# Nanobody mutants against a bacterial DUF427 domain-containing protein

Target, a bacterial DUF427 domain-containing protein: MTSSGHRITIEPADGPVRVVRDGEPVARTDRALALRETGCRVRLYLPPEDVRTDLLVPSERHTYCPFKGTASYWSLPGRPDAVWAYPDPKPEVASIAGYFCFYDEDED

Starting nanobody, numbered sequentially along its chain: EVQLVESGGGLVQPGRSLTLSCAASGFPVSTRVMGWYRQAPGKQRELVAAILNGVIDYADSVKGRFTISRDNAKNSIYLQMNSLRPEDTALYYCAALDFERQEQYWGQGTQVTVSS

Modelled complex:
């Protein structure tokens, strides 16, 4: 999706995705979506049915992007606000609705 | 170091106008989702306006009255507030979202009070 030189594309990820944090498996999926956005690293969005949502604690943190909408955040054990999702995204990125994106483990 | 410094708040009469400014340092404002939020006493902080790469969104309650703008040369954003109402009374915050890192920074806020 392109608007004013800001481009977002969403495609199936290039193979299986595993998320492990502090040695604990958190998610595994063959159905992740790769979101590519101007000026950004590729971010992987994982369907909620493939994520251990029992480990996720909702946060009051929210952020807003004019191209994606409002992000909500969740914490993992020992990792505050480590996961986000767009439960009701802008139409142009509707395919990631409710999919979880994890900060990379070495990100900070 | 990232800093956001708001200015321009004050006490104004209903129906009047006010311009808020936010000077940013430590990053170019053109590379972030820049925005204004407000928090009235006893209420949750709410989005007022946001801008990224020429796309602007407003809260429904301020559409047609408020205008966000960005000046890349001064590394600043502004909020022009027209036709102010008592319901606009709030602490107004400048915010910057590094959408690549998914990190948000806040200013300290500037108070706007709309009263007779």
């Amino acid at each position: 999706m392109t608007s004013s030189g800001h481009r977002i594309t969403i495609e199936p990820a290039d193979g299986p995705v595993r998320v492990v944090r502090d040695g604990e498996p958190v998610a595994r999926t063959d159905r992740a979506l790769a979101l590519r956005e101007t000026g950004c690293r590729v971010r992987l969005y994982l369907p909620p049915e493939d994520v251990r949502t029992d480990l996720l604690v909702p946060s009051e943190r929210h952020t807003y992007c004019p191209f994606k909408g409002t992000a909500s955040y969740w914490s993992l054990p020992g990792r505050p606000d480590a996961v986000w999702a767009y439960p009701d995204p802008k139409p142009e990125v509707a395919s990631i609705a409710g999919y979880f994106c994890f900060y990379d483990e070495d990100e900070d | 170091e990232v800093q956001l410094v708001e200015s321009g708040g004050g006490l104004v009469q209903p129906g009047r106008s006010l311009t808020l400014s936010c000077a940013a340092s430590g990053f170019p404002v053109s590379t972030r989702v820049m925005g204004w939020y407000r928090q009235a006493p006893g209420k949750q902080r709410e989005l007022v306006a946001a801008i990224l790469n020429g796309v602007i969104d407003y809260a429904d309650s301020v559409k047609g009255r408020f205008t966000i703008s960005r000046d890349n040369a001064k590394n600043s954003i502004y909020l022009q507030m027209n036709s102010l109402r008592p319901e606009d009374t709030a602490l107004y915050y400048c915010a910057a979202l590094d959408f690549e890192r998914q990190e948000q920074y806040w200013g300290q806020g500037t108070q706007v009070t709309v009263s007779s």

All structures and binding effects described here were predicted by computation, not measured.

1. Replacing N with D at position 53 and E with K at position 103 gave a better predicted binder, which became the running best. In CDR2, N53 had hydrogen-bonded to target H6 and lain against H6 and F67; D53 kept only the H6 packing, joined there by binder L52. Position 103, in CDR3, merely grazed the target before and after. These contacts did not explain the gain.

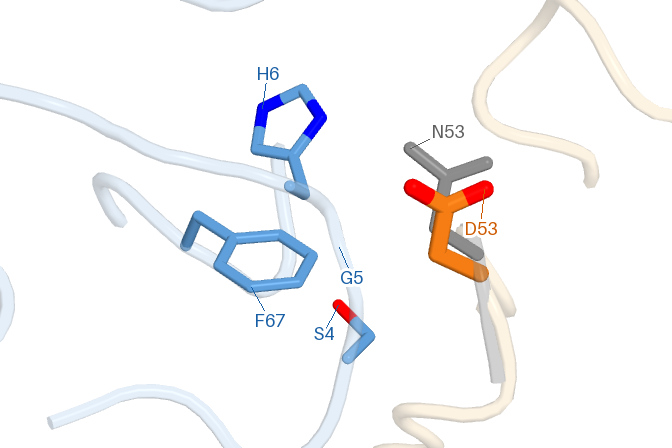
N to D at position 53, with the old side chain gray, the new one orange, and target S4, G5, H6 and F67 blue. The close-ups each come from a single predicted structure, whose polar contacts are dashed; the discussion ignores those that don't recur across predictions.

2. With D to S at position 53 and E to D at position 100, the mutant ranked far worse. S53 added a backbone hydrogen bond to target S4 and contact with F67. In CDR3, the shorter D100 preserved the salt bridge to target R41, the packing against C40 and the backbone bond to R43. Nothing in that pattern accounted for the loss.

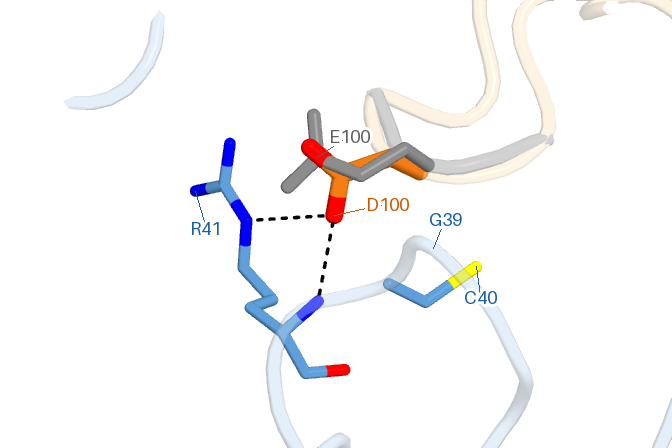
E to D at position 100, beside target G39, C40 and R41.

3. The pairing of L to I at position 97 and E to Y at position 100 brought a large predicted loss. L97 had rested on target T63, and E100 had paired with target R41. The mutant could not be placed reliably, so its contacts were unknown, though a neutral tyrosine could not have supplied that salt bridge.

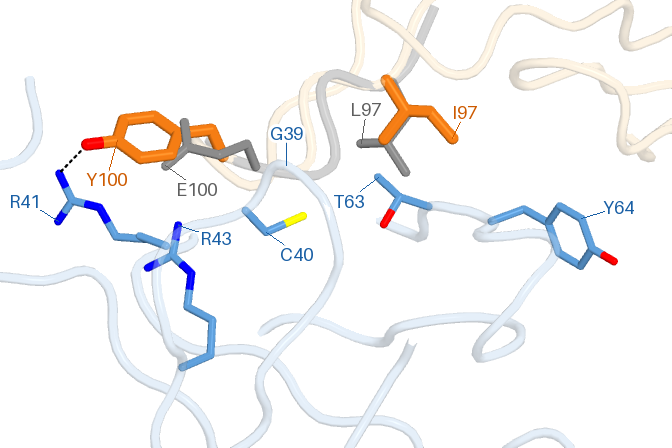
E to Y at position 100 and L to I at position 97, near target C40, R41, R43 and T63.

4. Combining D to L at position 57 with L to K at position 97 was predicted to diminish binding sharply. D57, in CDR2, had hydrogen-bonded to target Y64 and formed a salt bridge with K90, neither of which a leucine side chain can do. Lysine also put a charge where leucine had met target T63. With no dependable pose, either remained a possible cause.

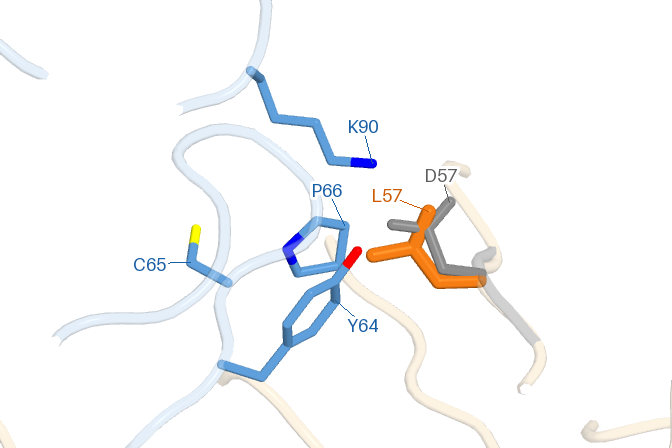
D to L at position 57, laid onto the earlier design's pose beside target Y64, P66 and K90.

5. The mutant with V to M at position 33 and Q to W at position 102 came out far behind in the prediction. V33, in CDR1, had sat against target C65 and P66. Q102, in CDR3, had nestled among target Y73, W84 and Y103, hydrogen-bonding to Y73. Both larger side chains may have crowded their sites, but the modelled complex was too uncertain to tell.

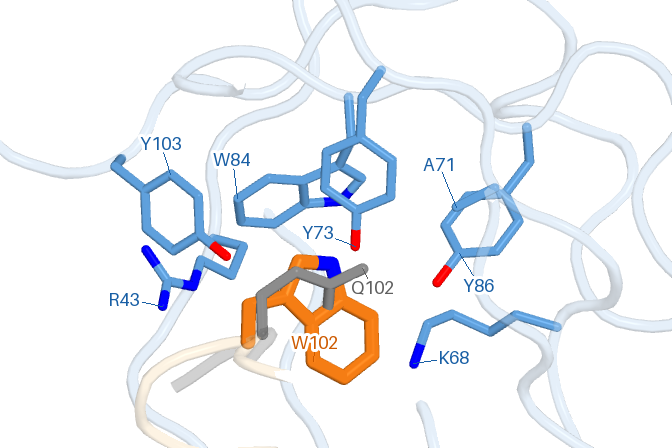
Q to W at position 102, among target Y73, W84, Y86 and Y103.

6. Pairing I to M at position 51 with Q to W at position 102 made a much poorer predicted binder. Again no trustworthy pose emerged. Since I51 in CDR2 had only brushed target P66, suspicion fell mainly on the bulky tryptophan, although it was not tested alone.

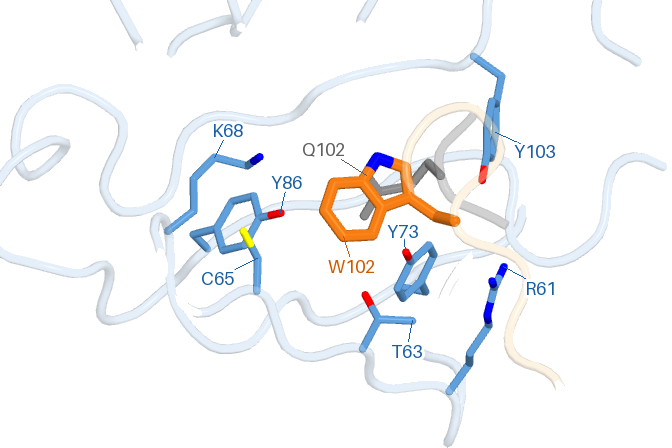
Q to W at position 102, with target R61, Y73, Y86 and Y103.

7. The replacements D to W at position 53 and E to D at position 100 ranked worse than the running best. W53 reached target F67 as well as H6, and D100 kept the salt bridge to target R41. Binder L52 and F99 both lost contact with target H6, and F99 picked up target E37. The large ring may have disturbed the packing around the histidine.

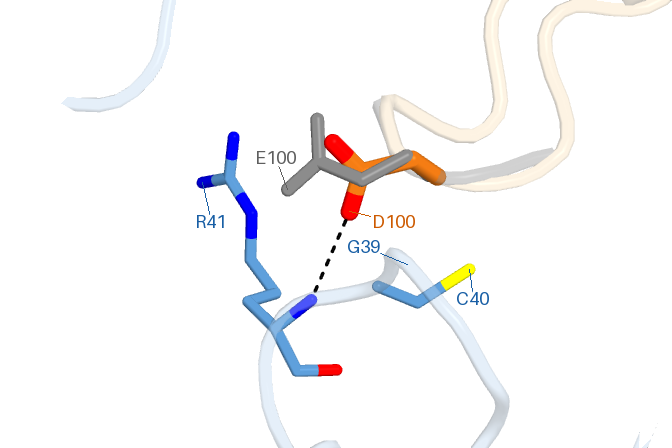
E to D at position 100, alongside target G39, C40 and R41.

8. Together, I to R at position 51 and F to R at position 99 produced a predicted gain, and both were carried forward. F99, in CDR3, had lain against target H6 and C40. R99 kept C40, formed a salt bridge with target E37 and hydrogen-bonded to the backbone of T38, while binder E100 engaged target R41 more fully. R51 stayed peripheral, so the new polar contacts were the likelier, though unproven, source of the gain.

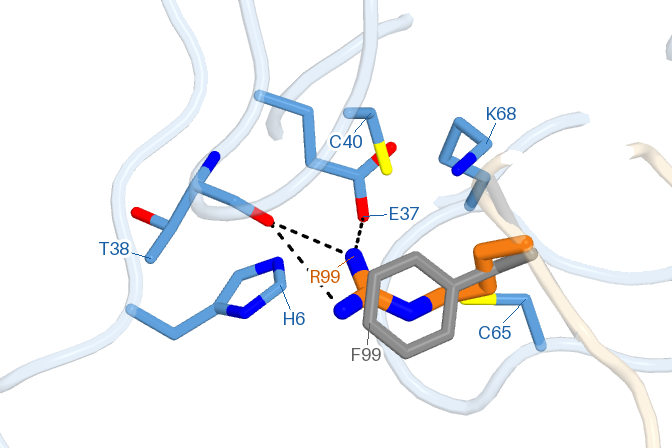
F to R at position 99, near target H6, E37, T38 and C40.

9. Changing D to L at position 57 and R to H at position 99 left the mutant far behind in the prediction. H99 retained the bond to the target's T38 backbone but not the salt bridge to E37. L57 gave up target Y64 and K90 for P66 and F67, and the neighbouring CDR2 contacts shifted. Losing both charge pairs plausibly outweighed the new hydrophobic packing.

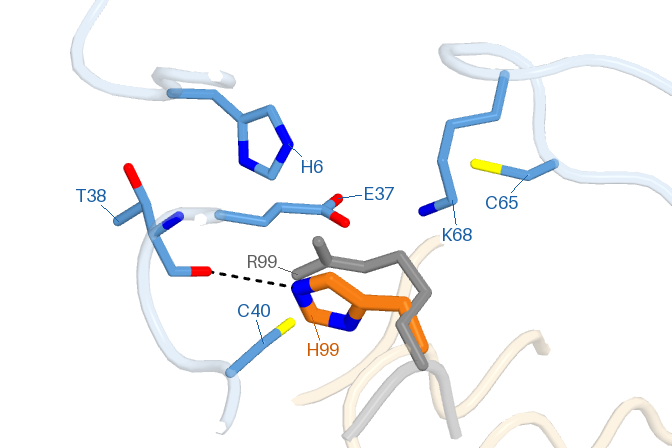
R to H at position 99, beside target E37, T38 and C40.

10. A large predicted loss followed D to P at position 57 and R to F at position 99. F99 lay against target H6, C65, P66 and F67, but P57 found no lasting partner. Binder A50 lost target Y64, and binder L52 and V55 lost target P66, as in the previous mutant. That recurrence suggested that D57 helped hold CDR2 in register.

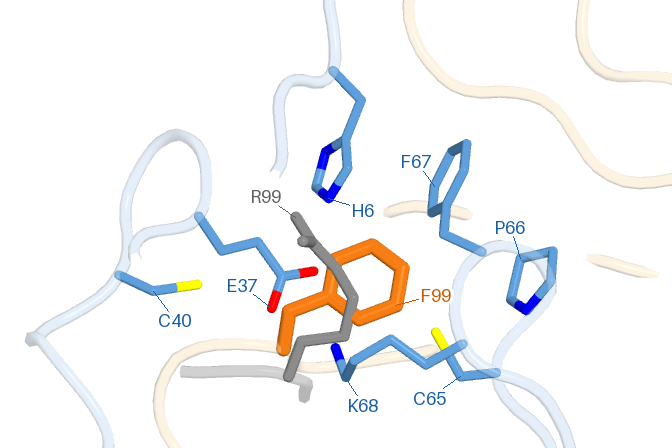
R to F at position 99, with target H6, E37, C65, P66 and F67.

11. Introducing Q to H at position 102 and Q to E at position 104 gave a far poorer predicted binder. H102 kept the aromatic packing and added hydrogen bonds to target R61, W84 and Y86. E104, also in CDR3, stayed on target T63 and gained a salt bridge with R61. The richer contacts did not explain the result, though burying polar groups can cost more than their bonds repay.

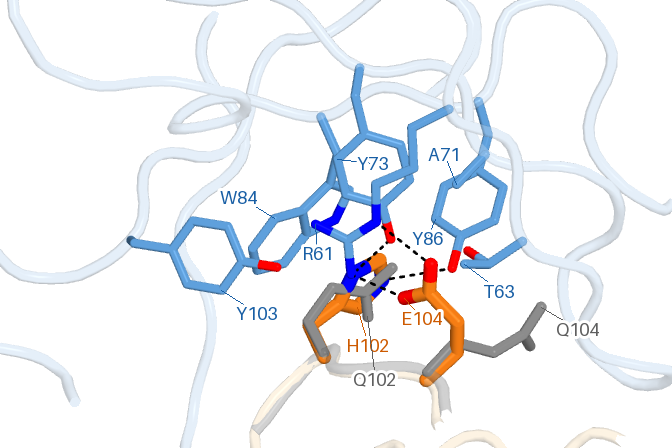
Q to H at position 102 and Q to E at position 104, near target R61, T63, Y73, W84 and Y86.

12. With L to R at position 97 and Q to W at position 102, predicted binding fell steeply. No reliable arrangement of the complex was found. A long cation replaced the leucine beside target T63, and an indole replaced the glutamine beside target Y73, so either could have spoiled the fit of CDR3.

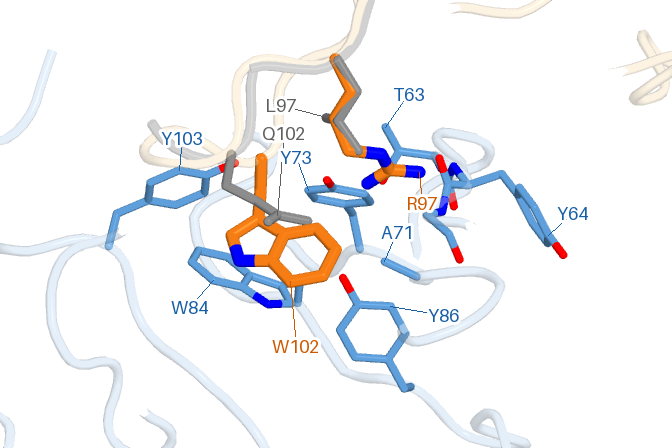
Q to W at position 102 and L to R at position 97, laid onto the earlier design's pose near target T63, Y73, W84 and Y103.

13. The mutant carrying R to W at position 99 and K to W at position 103 ranked far worse. Its position on the target was uncertain. Binder K103 had scarcely reached target R61, whereas R99 had sat directly against target E37 and C40, which made a poorly fitting ring at 99 one reasonable guess.

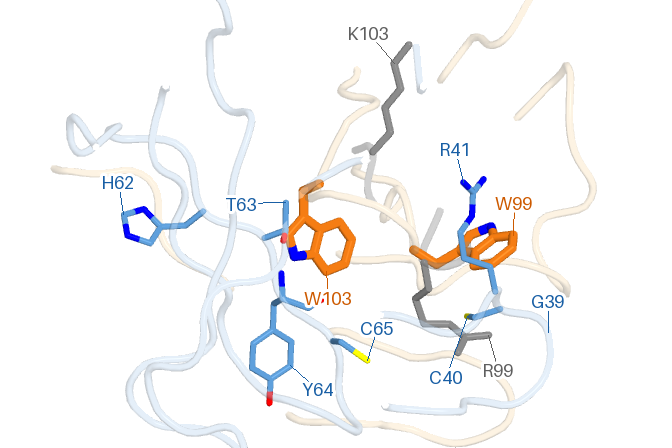
R to W at position 99 and K to W at position 103, laid onto the earlier design's pose near target C40, R41, T63 and C65.

14. Replacing V with I at position 55 and Q with H at position 102 was predicted to diminish binding greatly. In CDR2, I55 still covered target P66 and F67 and also reached S3, while H102 reproduced the glutamine's contacts. The contacts offered no explanation, but histidine at 102 had now fared badly with different partners, hinting that it was a poor substitute.

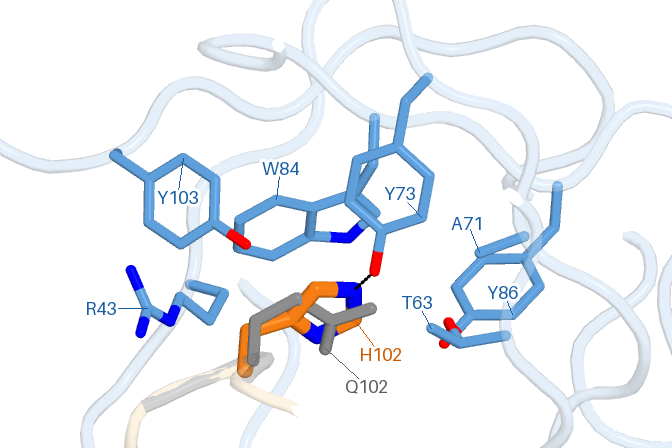
Q to H at position 102, among target Y73, W84, Y86 and Y103.

15. The combination of R to L at position 99 and E to D at position 100 came out ahead in the prediction and became the running best. L99 gave up the salt bridge to target E37 and settled against C65. D100 kept its charge pair with target R41 and added a bond to it through its own backbone. Binder L52 regained target H6, and binder D53 bonded to that histidine's backbone. Since D100 had also appeared in losing mutants, its value may have depended on the residues at 53 and 99.

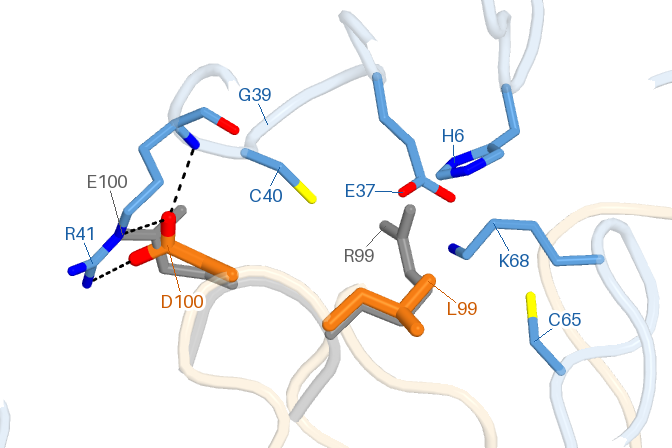
E to D at position 100 and R to L at position 99, with target E37, C40, R41 and C65.

16. Changing L to F at position 99 and Q to G at position 102 led to a heavy predicted loss. The mutant had no credible pose. Phenylalanine had been accommodated at 99 earlier, so glycine seemed the likelier cause: it removed the side chain lying among target Y73, W84 and Y103, and may have loosened the loop.

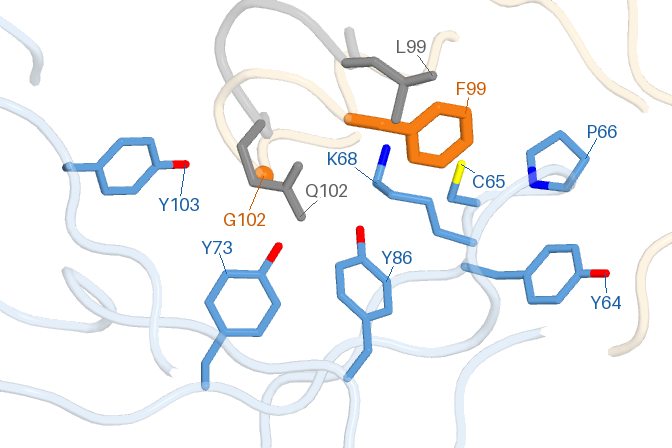
Q to G at position 102 and L to F at position 99, near target C65, Y73, Y86 and Y103.

17. With D to Y at position 57 and L to Y at position 99, the nanobody was a much poorer predicted binder. Y57 still touched target Y64 but lacked the hydrogen bond to it and the salt bridge to K90. Y99 met target H6, E37 and C40 instead of C65, while binder L52 and D53 lost their hold on that histidine. Aromatic packing apparently did not compensate.

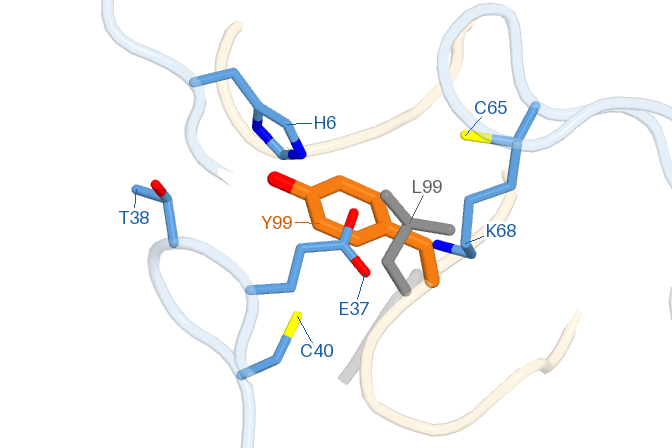
L to Y at position 99, beside target H6, E37, C40 and C65.

18. The replacements D to V at position 100 and Q to I at position 102 ranked far below the running best. V100 kept only the backbone bond to target R43, losing C40 and R41. I102 remained among the target's aromatic rings but made no hydrogen bond to Y73 or Y103. Hydrophobic side chains seemed unable to stand in for this polar pair.

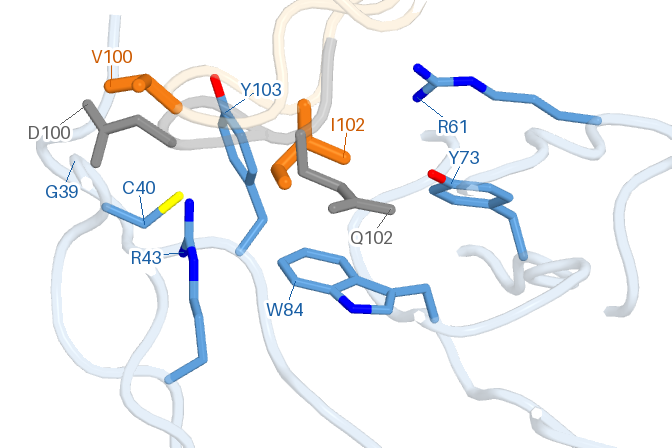
Q to I at position 102 and D to V at position 100, with target C40, R43, Y73, W84 and Y103.

The best design overall was mutant 15, which ranked far better than the start and had a confidently predicted interface. It carried R51, D53, L99, D100 and K103.

Final sequence: EVQLVESGGGLVQPGRSLTLSCAASGFPVSTRVMGWYRQAPGKQRELVAARLDGVIDYADSVKGRFTISRDNAKNSIYLQMNSLRPEDTALYYCAALDLDRQKQYWGQGTQVTVSS

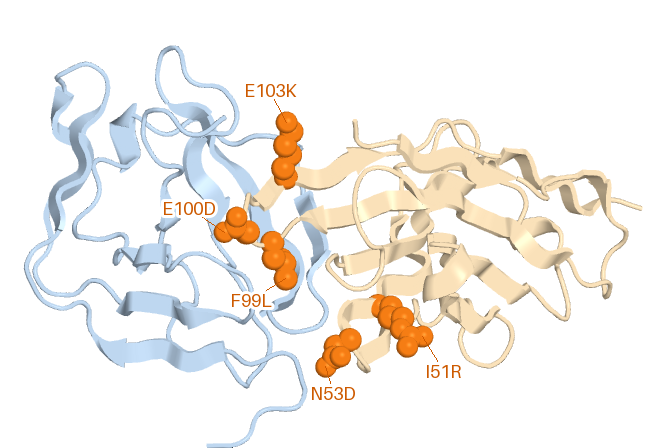
The final complex, with the target pale blue, the binder pale orange and the side chains that differ from the start as orange spheres.

The predictions favored a binder with compact hydrophobic side chains over the target's stretch from T63 to F67, supplied by V33, L47, A50, L52, V55, L97 and L99. Around these they favored polar anchors: aspartate at 57 for target Y64 and K90, an acid at 100 for target R41, and glutamine at 102 among target Y73, W84 and Y103. Aspartate at 53, facing target H6, was present in every improved mutant. At 99, arginine and then leucine each accompanied a gain, so a salt bridge to target E37 appeared optional.

The predictions disfavored removing the acid at 57 or 100, replacing Q102 or L97, and returning an aromatic ring to 99. Because replacements always came in pairs, each of these preferences remained an inference, and additional contacts alone were a poor guide to predicted binding.